Engineer: The target is an oligoketide cyclase/lipid transport protein from Gammaproteobacteria: MAKIERSALVMHSAEDMYKLVKDVASYPQFLPWCDRAHVNEETADSLEAGMTIKKGGLEQTFTTRNALNPPHSMSLQLVDGPFDKLDGLFEFQALSDEACKVVLTLDFEVKGRILSMTLSPILKQAANTMVDAFVKRADVVYGKK

The starting minibinder is: SKLEETIEEAERILMEAQKELMKEINAAPPGSPEQGKALVGAFQTLFSLNKALEKRIEEVEKEEQ

In silico complex, binder last:
């Protein structure tokens, strides 16, 4: 079991950042590796959605089932992929009406200690890249404050 | 033993592959399409390589029994 954490302080409200992360359909507009997104189901407390990435003529689709706790948090559980387990948690910790701390925690399992050790830095970089993309997107959508 | 040597070699192969894949990831601009593709490729490469190495270790383990 390996855990990864990435956090960022942003000059946008917890509610704004929550809404941005929840809007999976918009991901292709600002996540350059994301070819397309899909939303399978959405209710008040649940969202099943994901994205498709293309590389070398091959496609990889990632789908998560998310438990929604607006505007505080959103958990993610990978439905389909090569990991034995890949779970995530976005937290949006209000600092003021116009600022929050965004925290992404990832927890993964694979068979093999060495595979886990080699994947951990790569997954950490993926988390950094994703949080950075959301922060940049928030400035575009809500205006830099 | 042959098993111990095979396990150590598999560890070296995975670590060296990860080192090279991280170079490619870090060479790409943060958040770019190139970085996203490098990250996806790194996951695929390490999963595939690990599977092949585990199969090799199992074969050597049976030979030592």
């Amino acid at each position: 079991m390996a855990k990864i954490e990435r956090s960022a302080l942003v000059m946008h409200s917890a509610e704004d950042m929550y809404k941005l992360v929840k809007d999976v359909a918009s991901y292709p507009q600002f996540l350059p590796w994301c070819d397309r997104a899909h939303v399978n189901e959405e209710t008040a407390d649940s969202l099943e959605a994901g994205m498709t990435i293309k590389k070398g003529g091959l496609e990889q689709t990632f789908t998560t089932r998310n438990a929604l706790n607006p505007p505080h948090s959103m958990s993610l559980q990978l439905v389909d992929g090569p990991f034995d387990k890949l779970d995530g948690l976005f937290e949006f910790q209000a600092l003021s009406d116009e600022a929050c701390k965004v925290v992404l925690t990832l927890d993964f399992e694979v068979k093999g200690r060495i595979l886990s050790m080699t994947l951990s830095p790569i997954l950490k970089q993926a988390a950094n890249t994703m949080v950075d993309a959301f922060v940049k997107r928030a400035d575009v959508v809500y205006g830099k404050k | 033993s042959k098993l111990e040597e095979t396990i150590e070699e598999a560890e070296r192969i995975l670590m060296e592959a990860q080192k090279e894949l991280m170079k490619e990831i870090n060479a790409a601009p943060p958040g770019s399409p190139e970085q996203g593709k490098a990250l996806v490729g790194a996951f695929q490469t390490l999963f595939s390589l690990n599977k092949a190495l585990e199969k090799r270790i199992e074969e050597v383990e049976k030979e030592e029994q």

Analyst: All the structures and outcomes here are computed, so every statement about binding is a prediction rather than a measurement.

Engineer: The first mutant is E54K, in the binder's second helix. What happens?

Analyst: The binder's Glu54 only grazes the target's Lys111. The mutant ranks about level with the starting design, which remains the parent. The new lysine is just as peripheral, probably too loosely engaged for the charge reversal to matter.

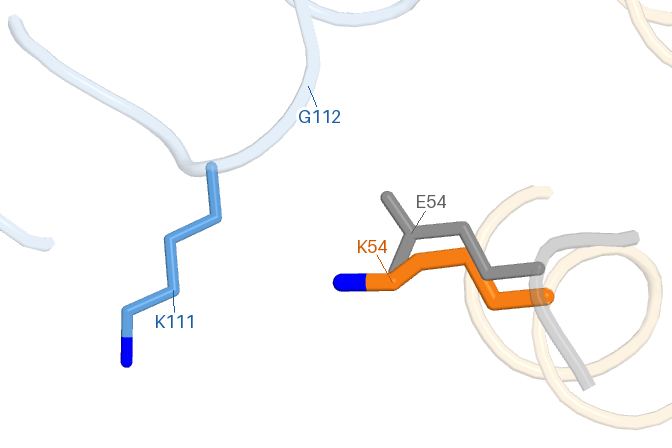
E54K near the target's Lys111 and Gly112, with the old side chain gray, the new one orange and target residues blue. Only one of the repeated predictions is pictured each time, with dashes for its possible hydrogen bonds; the description keeps to bonds found in a majority of the models.

Engineer: What about Q18M+F47Q?

Analyst: Gln18, in the binder's first helix, hydrogen-bonds to the backbone of the target's Thr118. Phe47, in the second, nestles among the target's Pro82, Phe83, Val110, Leu115 and Leu119. This mutant ranks lower. Met18 rests on the target's Thr118 and Pro121 without that bond, while Gln47 trades its nonpolar contacts for a hydrogen bond to Pro82's backbone. Either loss could be responsible.

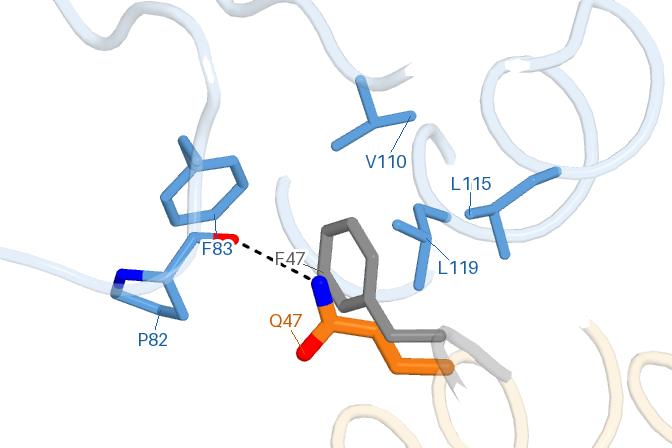
F47Q with the target's Pro82, Phe83, Val110, Leu115 and Leu119.

Engineer: And F47Y+E54L?

Analyst: The binder's Phe47 occupies that hydrophobic patch, and Glu54 skims the target's Lys111. The pair ranks lower. Tyr47 hydrogen-bonds to the backbone of the target's Pro82 and keeps Leu115 and Leu119, but loses Phe83 and Val110. Leu54 makes no lasting contact. The hydroxyl may pull the ring out of place, though its effect isn't isolated.

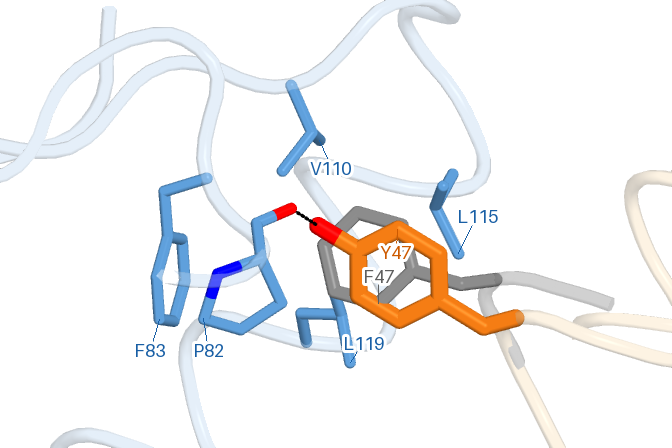
F47Y amid the target's Pro82, Phe83, Val110, Leu115 and Leu119.

Engineer: How does P33K fare?

Analyst: Pro33, at the start of the binder's second helix, leans against the target's Pro32. The mutant ranks higher and becomes the parent. Lys33 only brushes that target proline, so the contacts don't explain the gain.

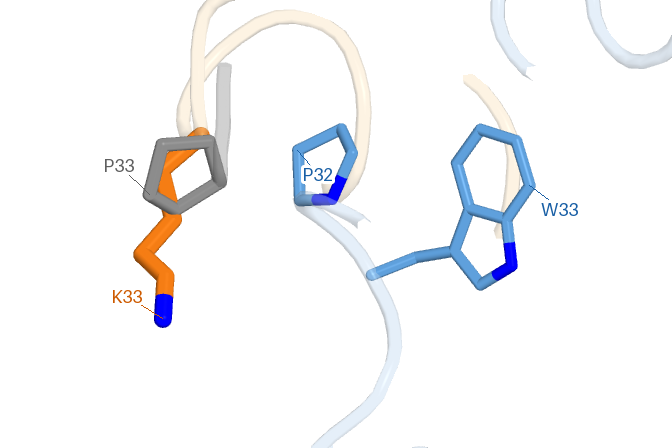
P33K beside the target's Pro32 and Trp33.

Engineer: What does N50F do?

Analyst: Asn50, in the binder's second helix, lies against the target's Leu115. This substitution ranks far lower. Phe50 still meets Leu115, but the binder shifts on the target, suggesting that the ring is too bulky for the original arrangement.

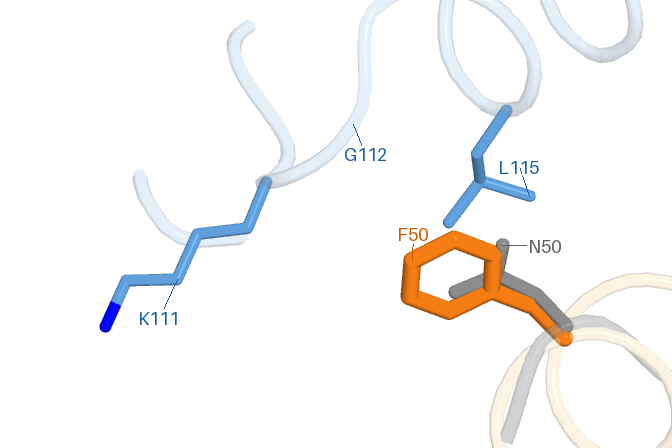
N50F near the target's Lys111, Gly112 and Leu115.

Engineer: And F43R?

Analyst: Phe43, midway along the binder's second helix, sits among the target's Phe83, Leu119, Ile122 and Leu123. With arginine the design ranks far lower. No reliable docking arrangement emerges, plausibly because a long, charged side chain suits such nonpolar surroundings poorly.

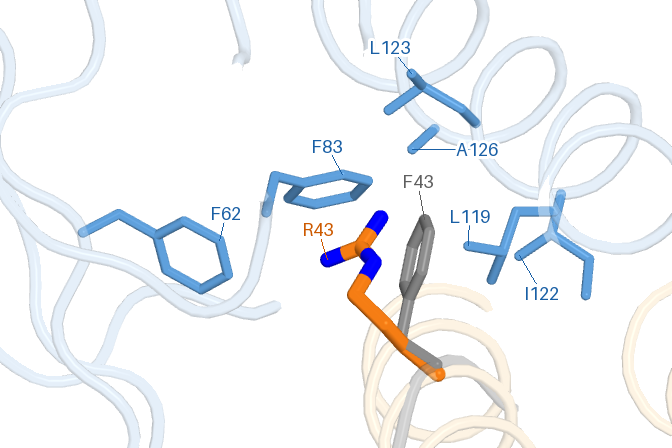
F43R, with the mutant laid onto the parent's pose, near the target's Phe83, Leu119, Ile122 and Leu123.

Engineer: What comes of L14M?

Analyst: Leu14, in the binder's first helix, touches the target's Ile114. Methionine ranks higher, so it joins Lys33 in the parent. Met14 reaches both Ile114 and Leu115 on the target. Its flexible, unbranched chain probably covers more of this hydrophobic surface.

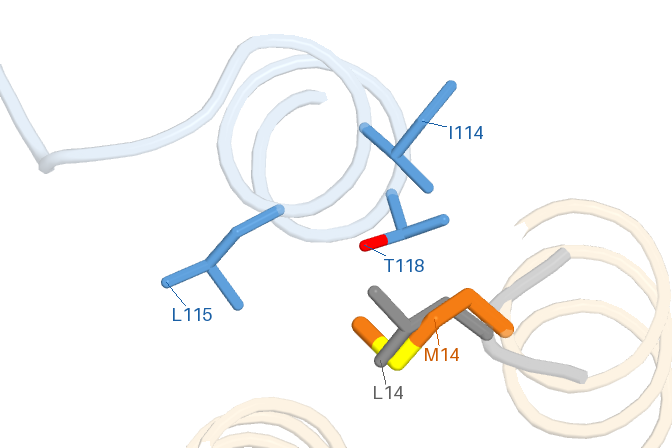
L14M with the target's Ile114, Leu115 and Thr118.

Engineer: How about M14I+L46Q?

Analyst: The binder's Met14 spans the target's Ile114 and Leu115, and Leu46, in the second helix, contacts the target's Thr118 and Leu119. The combination ranks much lower. Ile14 keeps Ile114 but swaps Leu115 for Thr118, while Gln46 hydrogen-bonds to Thr118 and stays against Leu119. The binder's Gln18 and Gln35 gain hydrogen bonds too, and its Ile25 moves from the target's Ile122 to Gln125. The added polar bonds apparently can't offset the altered hydrophobic fit, but neither substitution can be singled out.

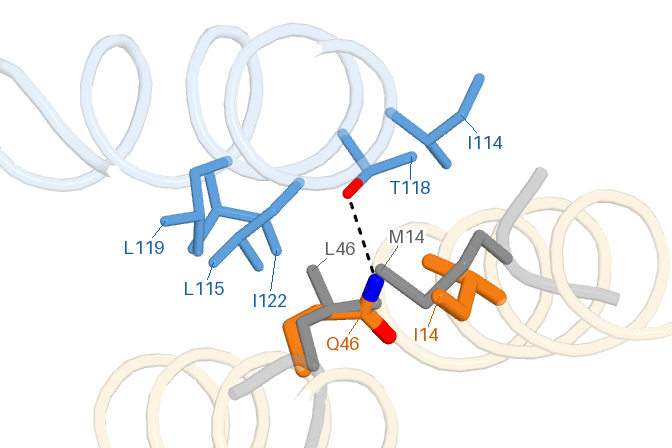
M14I+L46Q along the target's Ile114, Leu115, Thr118 and Leu119.

Engineer: What happens with I25A?

Analyst: Ile25, late in the binder's first helix, rests against the target's Ile122. The mutant ranks far below the parent. Ala25 has no consistent contact with the target, so a methyl group seems too short to bridge the gap.

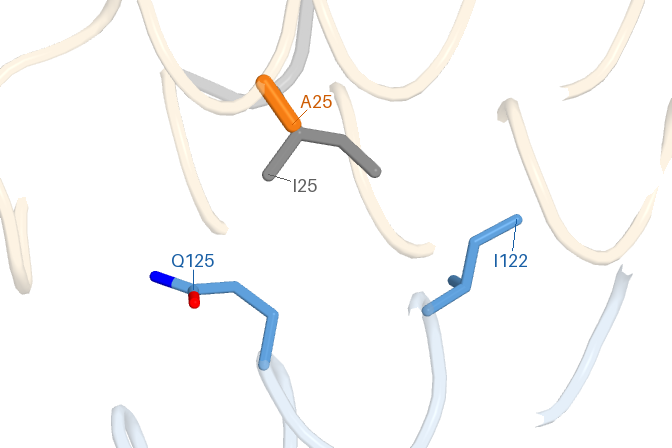
I25A opposite the target's Ile122 and Gln125.

Engineer: And L39R+F43W?

Analyst: In the binder's second helix, Leu39 lies along the target's Gln125 and Ala126, and Phe43 fills the site around Phe83 and Leu119. Together the substitutions rank far lower. The binder docks differently: Arg39 forms a salt bridge with the target's Asp80, and Trp43 hydrogen-bonds to Asp80 while touching Gln60, Gly81, Pro82, Leu115 and Leu119. These contacts may simply reflect a binder displaced by added charge and bulk.

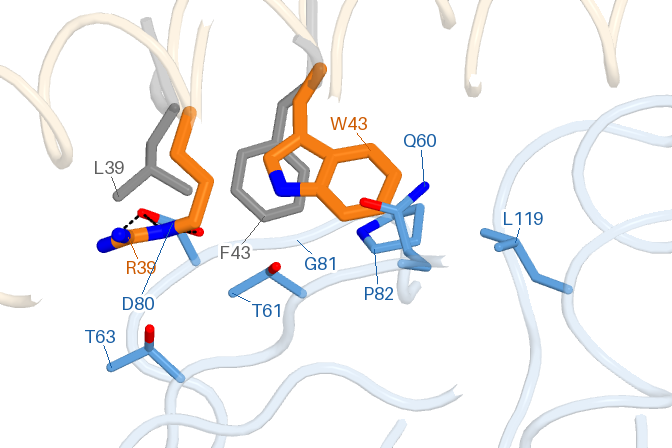
L39R+F43W, with the old binder laid onto the new pose, near the target's Gln60, Asp80, Pro82 and Leu119.

Engineer: What about F43W alone?

Analyst: The binder's Phe43 contacts the target's Phe83, Leu119, Ile122 and Leu123. Even alone, tryptophan ranks far lower. It keeps Phe83 but exchanges the other three for the target's Phe62 and Pro82, and the binder's Ile25 loses the target's Ile122. The larger ring seems not to fit against the target's helix.

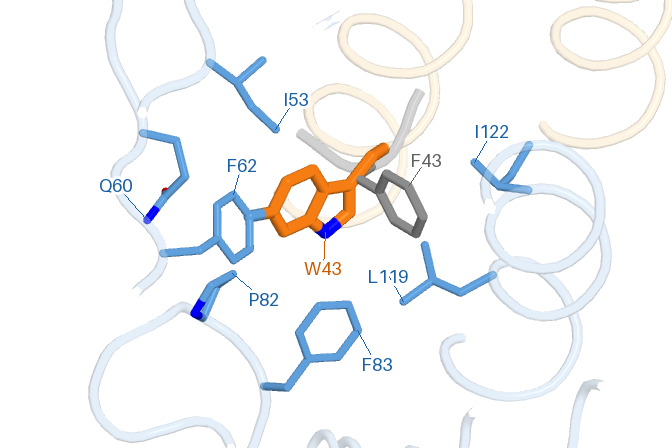
F43W among the target's Phe62, Pro82, Phe83, Leu119 and Ile122.

Engineer: How does K37Q+F43P do?

Analyst: Lys37, in the binder's second helix, hydrogen-bonds to the backbone of the target's Lys54, and Phe43 has those same four nonpolar partners. This mutant ranks higher, and both substitutions pass into the parent. Gln37 keeps the bond and adds contact with the target's Lys55. Pro43 touches only the target's Leu119 and Ile122, but the binder's Leu39 gains the target's Thr129 and Val40 gains Phe62. Proline usually disrupts helices, yet here its small size or a bend may help its neighbours settle. This pair alone can't apportion the credit.

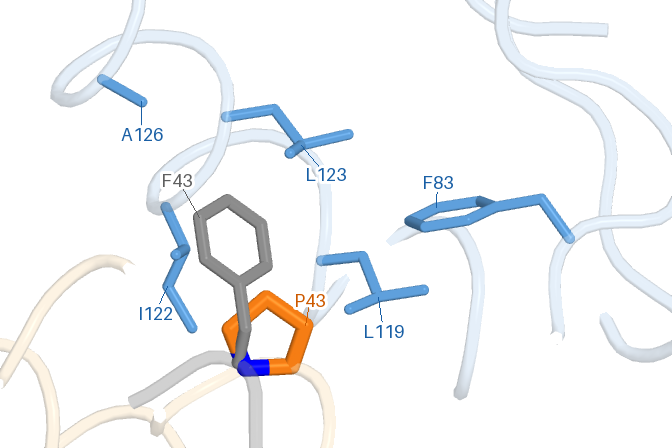
F43P near the target's Phe83, Leu119, Ile122 and Leu123.

Engineer: What about S32L+Q37D?

Analyst: Ser32, in the binder's connecting loop, grazes the target's Pro32 and Trp33, while Gln37 engages the target's Lys54 and Lys55. The result ranks far lower. Leu32 sits against the target's Pro32, Trp33 and Ala133, and Asp37 makes a backbone hydrogen bond with Lys55. However, the binder's Val40 loses the target's Phe62, and Pro43 loses Leu119. Either substitution might unseat the second helix.

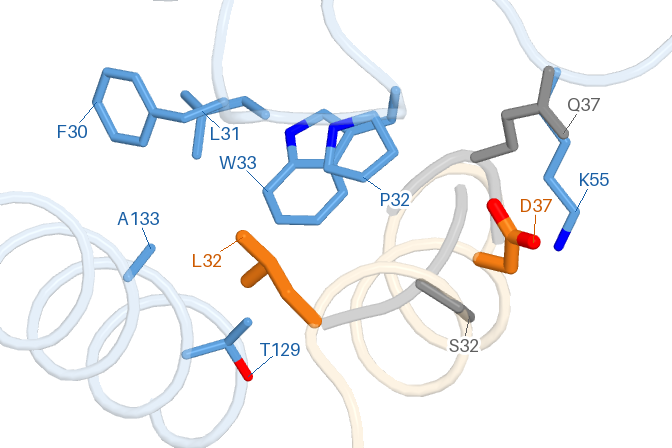
S32L+Q37D with the target's Pro32, Trp33, Lys55 and Ala133.

Engineer: And P43F, keeping Gln37?

Analyst: The binder's Pro43 touches the target's Leu119 and Ile122. Restoring phenylalanine ranks lower. The ring regains the target's Phe83 and Leu123, but the binder's Gln37 loses the target's Lys54 and Lys55, and Val40 loses Phe62. So proline itself helps in this background. Considering arginine and tryptophan too, I infer that a compact nonpolar residue here lets the nearby helix sit best.

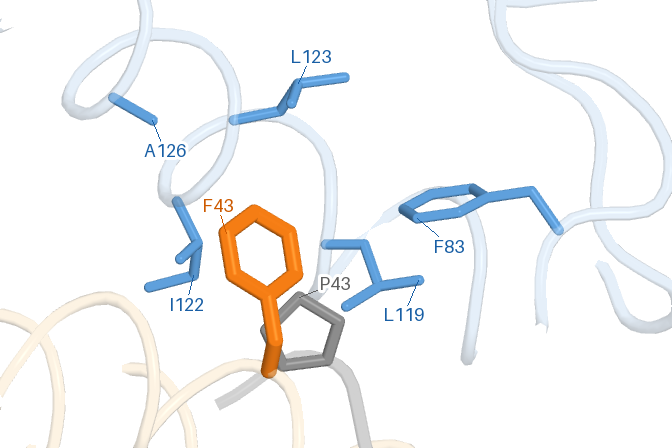
P43F among the target's Phe83, Leu119, Ile122 and Leu123.

Engineer: What does G31A+S32A do?

Analyst: Both of these binder loop residues lightly brush the target's Pro32 and Trp33. The double alanine ranks much lower. Each alanine still skims the target's Pro32, and so small a contact change hardly explains the drop. Glycine's flexibility or serine's ability to cap a helix may shape the turn.

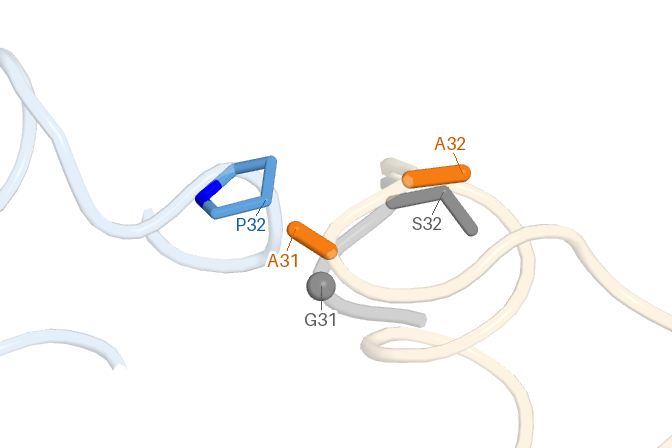
G31A+S32A beside the target's Pro32.

Engineer: How about A42L+F47H?

Analyst: In the binder's second helix, Ala42 meets the target's Ile122, and Phe47 occupies the patch around Phe83 and Val110. This pair ranks far lower, and its placement on the target is too uncertain to assign contacts. Leucine could crowd a tight spot, histidine could be too polar, or both.

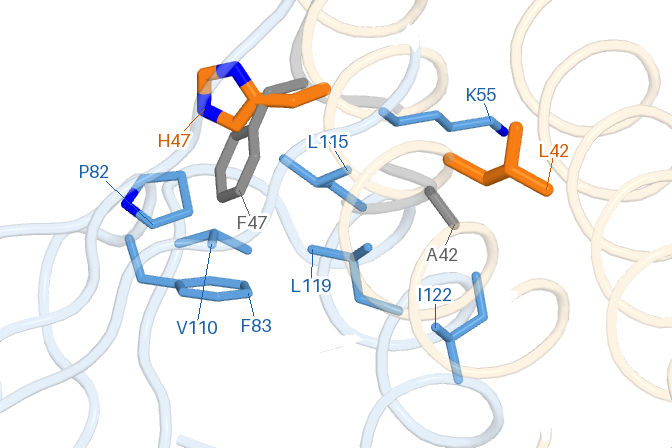
A42L+F47H with the target's Phe83, Val110, Leu119 and Ile122.

Engineer: And S32W?

Analyst: The binder's Ser32 sits at the fringe of the target's Pro32 and Trp33. Tryptophan there ranks far lower. It only grazes the target's Pro32. The binder's Met15 gains the target's Ile114, but Gln37 loses Lys55 and Val40 loses Phe62. With the leucine and alanine mutants, this suggests that the loop depends on a small polar residue, although only tryptophan is tested alone.

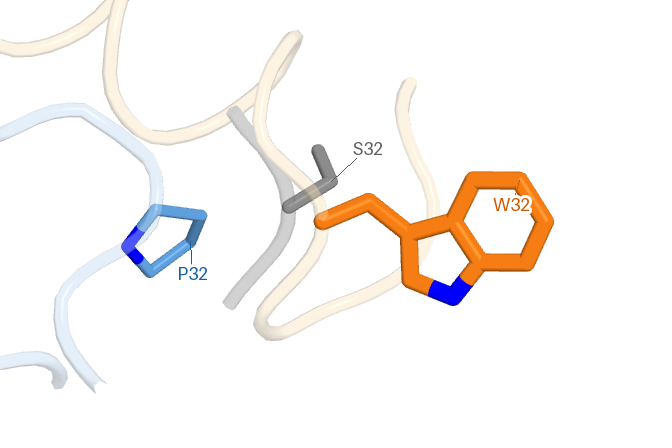
S32W next to the target's Pro32.

Engineer: What happens with M15H+G36W?

Analyst: Met15, in the binder's first helix, makes only faint contact with the target's Thr118, as does Gly36, in the second, with the target's Trp33. The mutant ranks lower. His15 stays marginal, while Trp36 reaches the target's Pro32, Trp33, Thr129 and Met130. Meanwhile the binder's Gln37 loses the target's Lys54 and Lys55, and Val40 loses Phe62. The big ring may prop the helix away, though histidine's share is unknown.

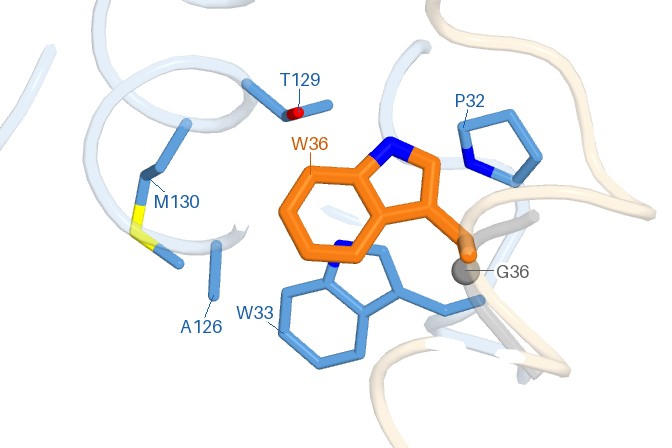
G36W near the target's Pro32, Trp33, Thr129 and Met130.

Engineer: Which design is best overall?

Analyst: The one carrying L14M+P33K+K37Q+F43P. It ranks far higher than the start, and its interface is predicted with confidence. Its sequence is: SKLEETIEEAERIMMEAQKELMKEINAAPPGSKEQGQALVGAPQTLFSLNKALEKRIEEVEKEEQ

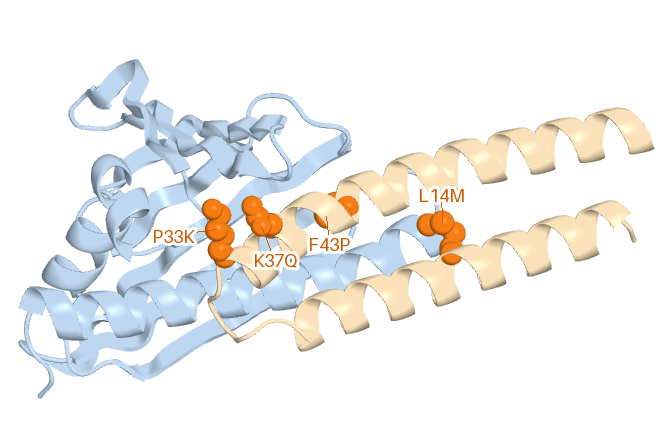
The whole final complex, with the target pale blue, the binder pale orange and side chains that differ from the start as orange spheres.

Engineer: What does this target want from a binder?

Analyst: The predictions favor hydrophobic coverage of the target's helical stretch from Ile114 to Thr129. On the binder's first helix, that means a flexible methionine at 14 against Ile114 and Leu115, and a side chain with isoleucine's reach at 25 against Ile122. Met22 adds contact with the target's Pro121 and Ile122, and Glu11 forms a salt bridge with its Arg113, though neither is varied.

On the second helix, they favor compact Pro43 between nonpolar Leu39 and Leu46, with Phe47 in the target's patch around Phe83 and Val110. The evidence at 39, 46 and 47 comes only from paired substitutions. Lysine is preferred to proline at binder position 33, for unclear reasons. The binder's Gln37 and Val40 seem worth keeping against the target's strands, at Lys54, Lys55 and Phe62.

The predictions argue against charge or extra bulk at binder position 43, a large ring at 50, shortening 25, and replacing the loop's Gly31 and Ser32. They also caution against trading nonpolar contacts for hydrogen bonds, or enlarging one side chain at the cost of its neighbours' contacts.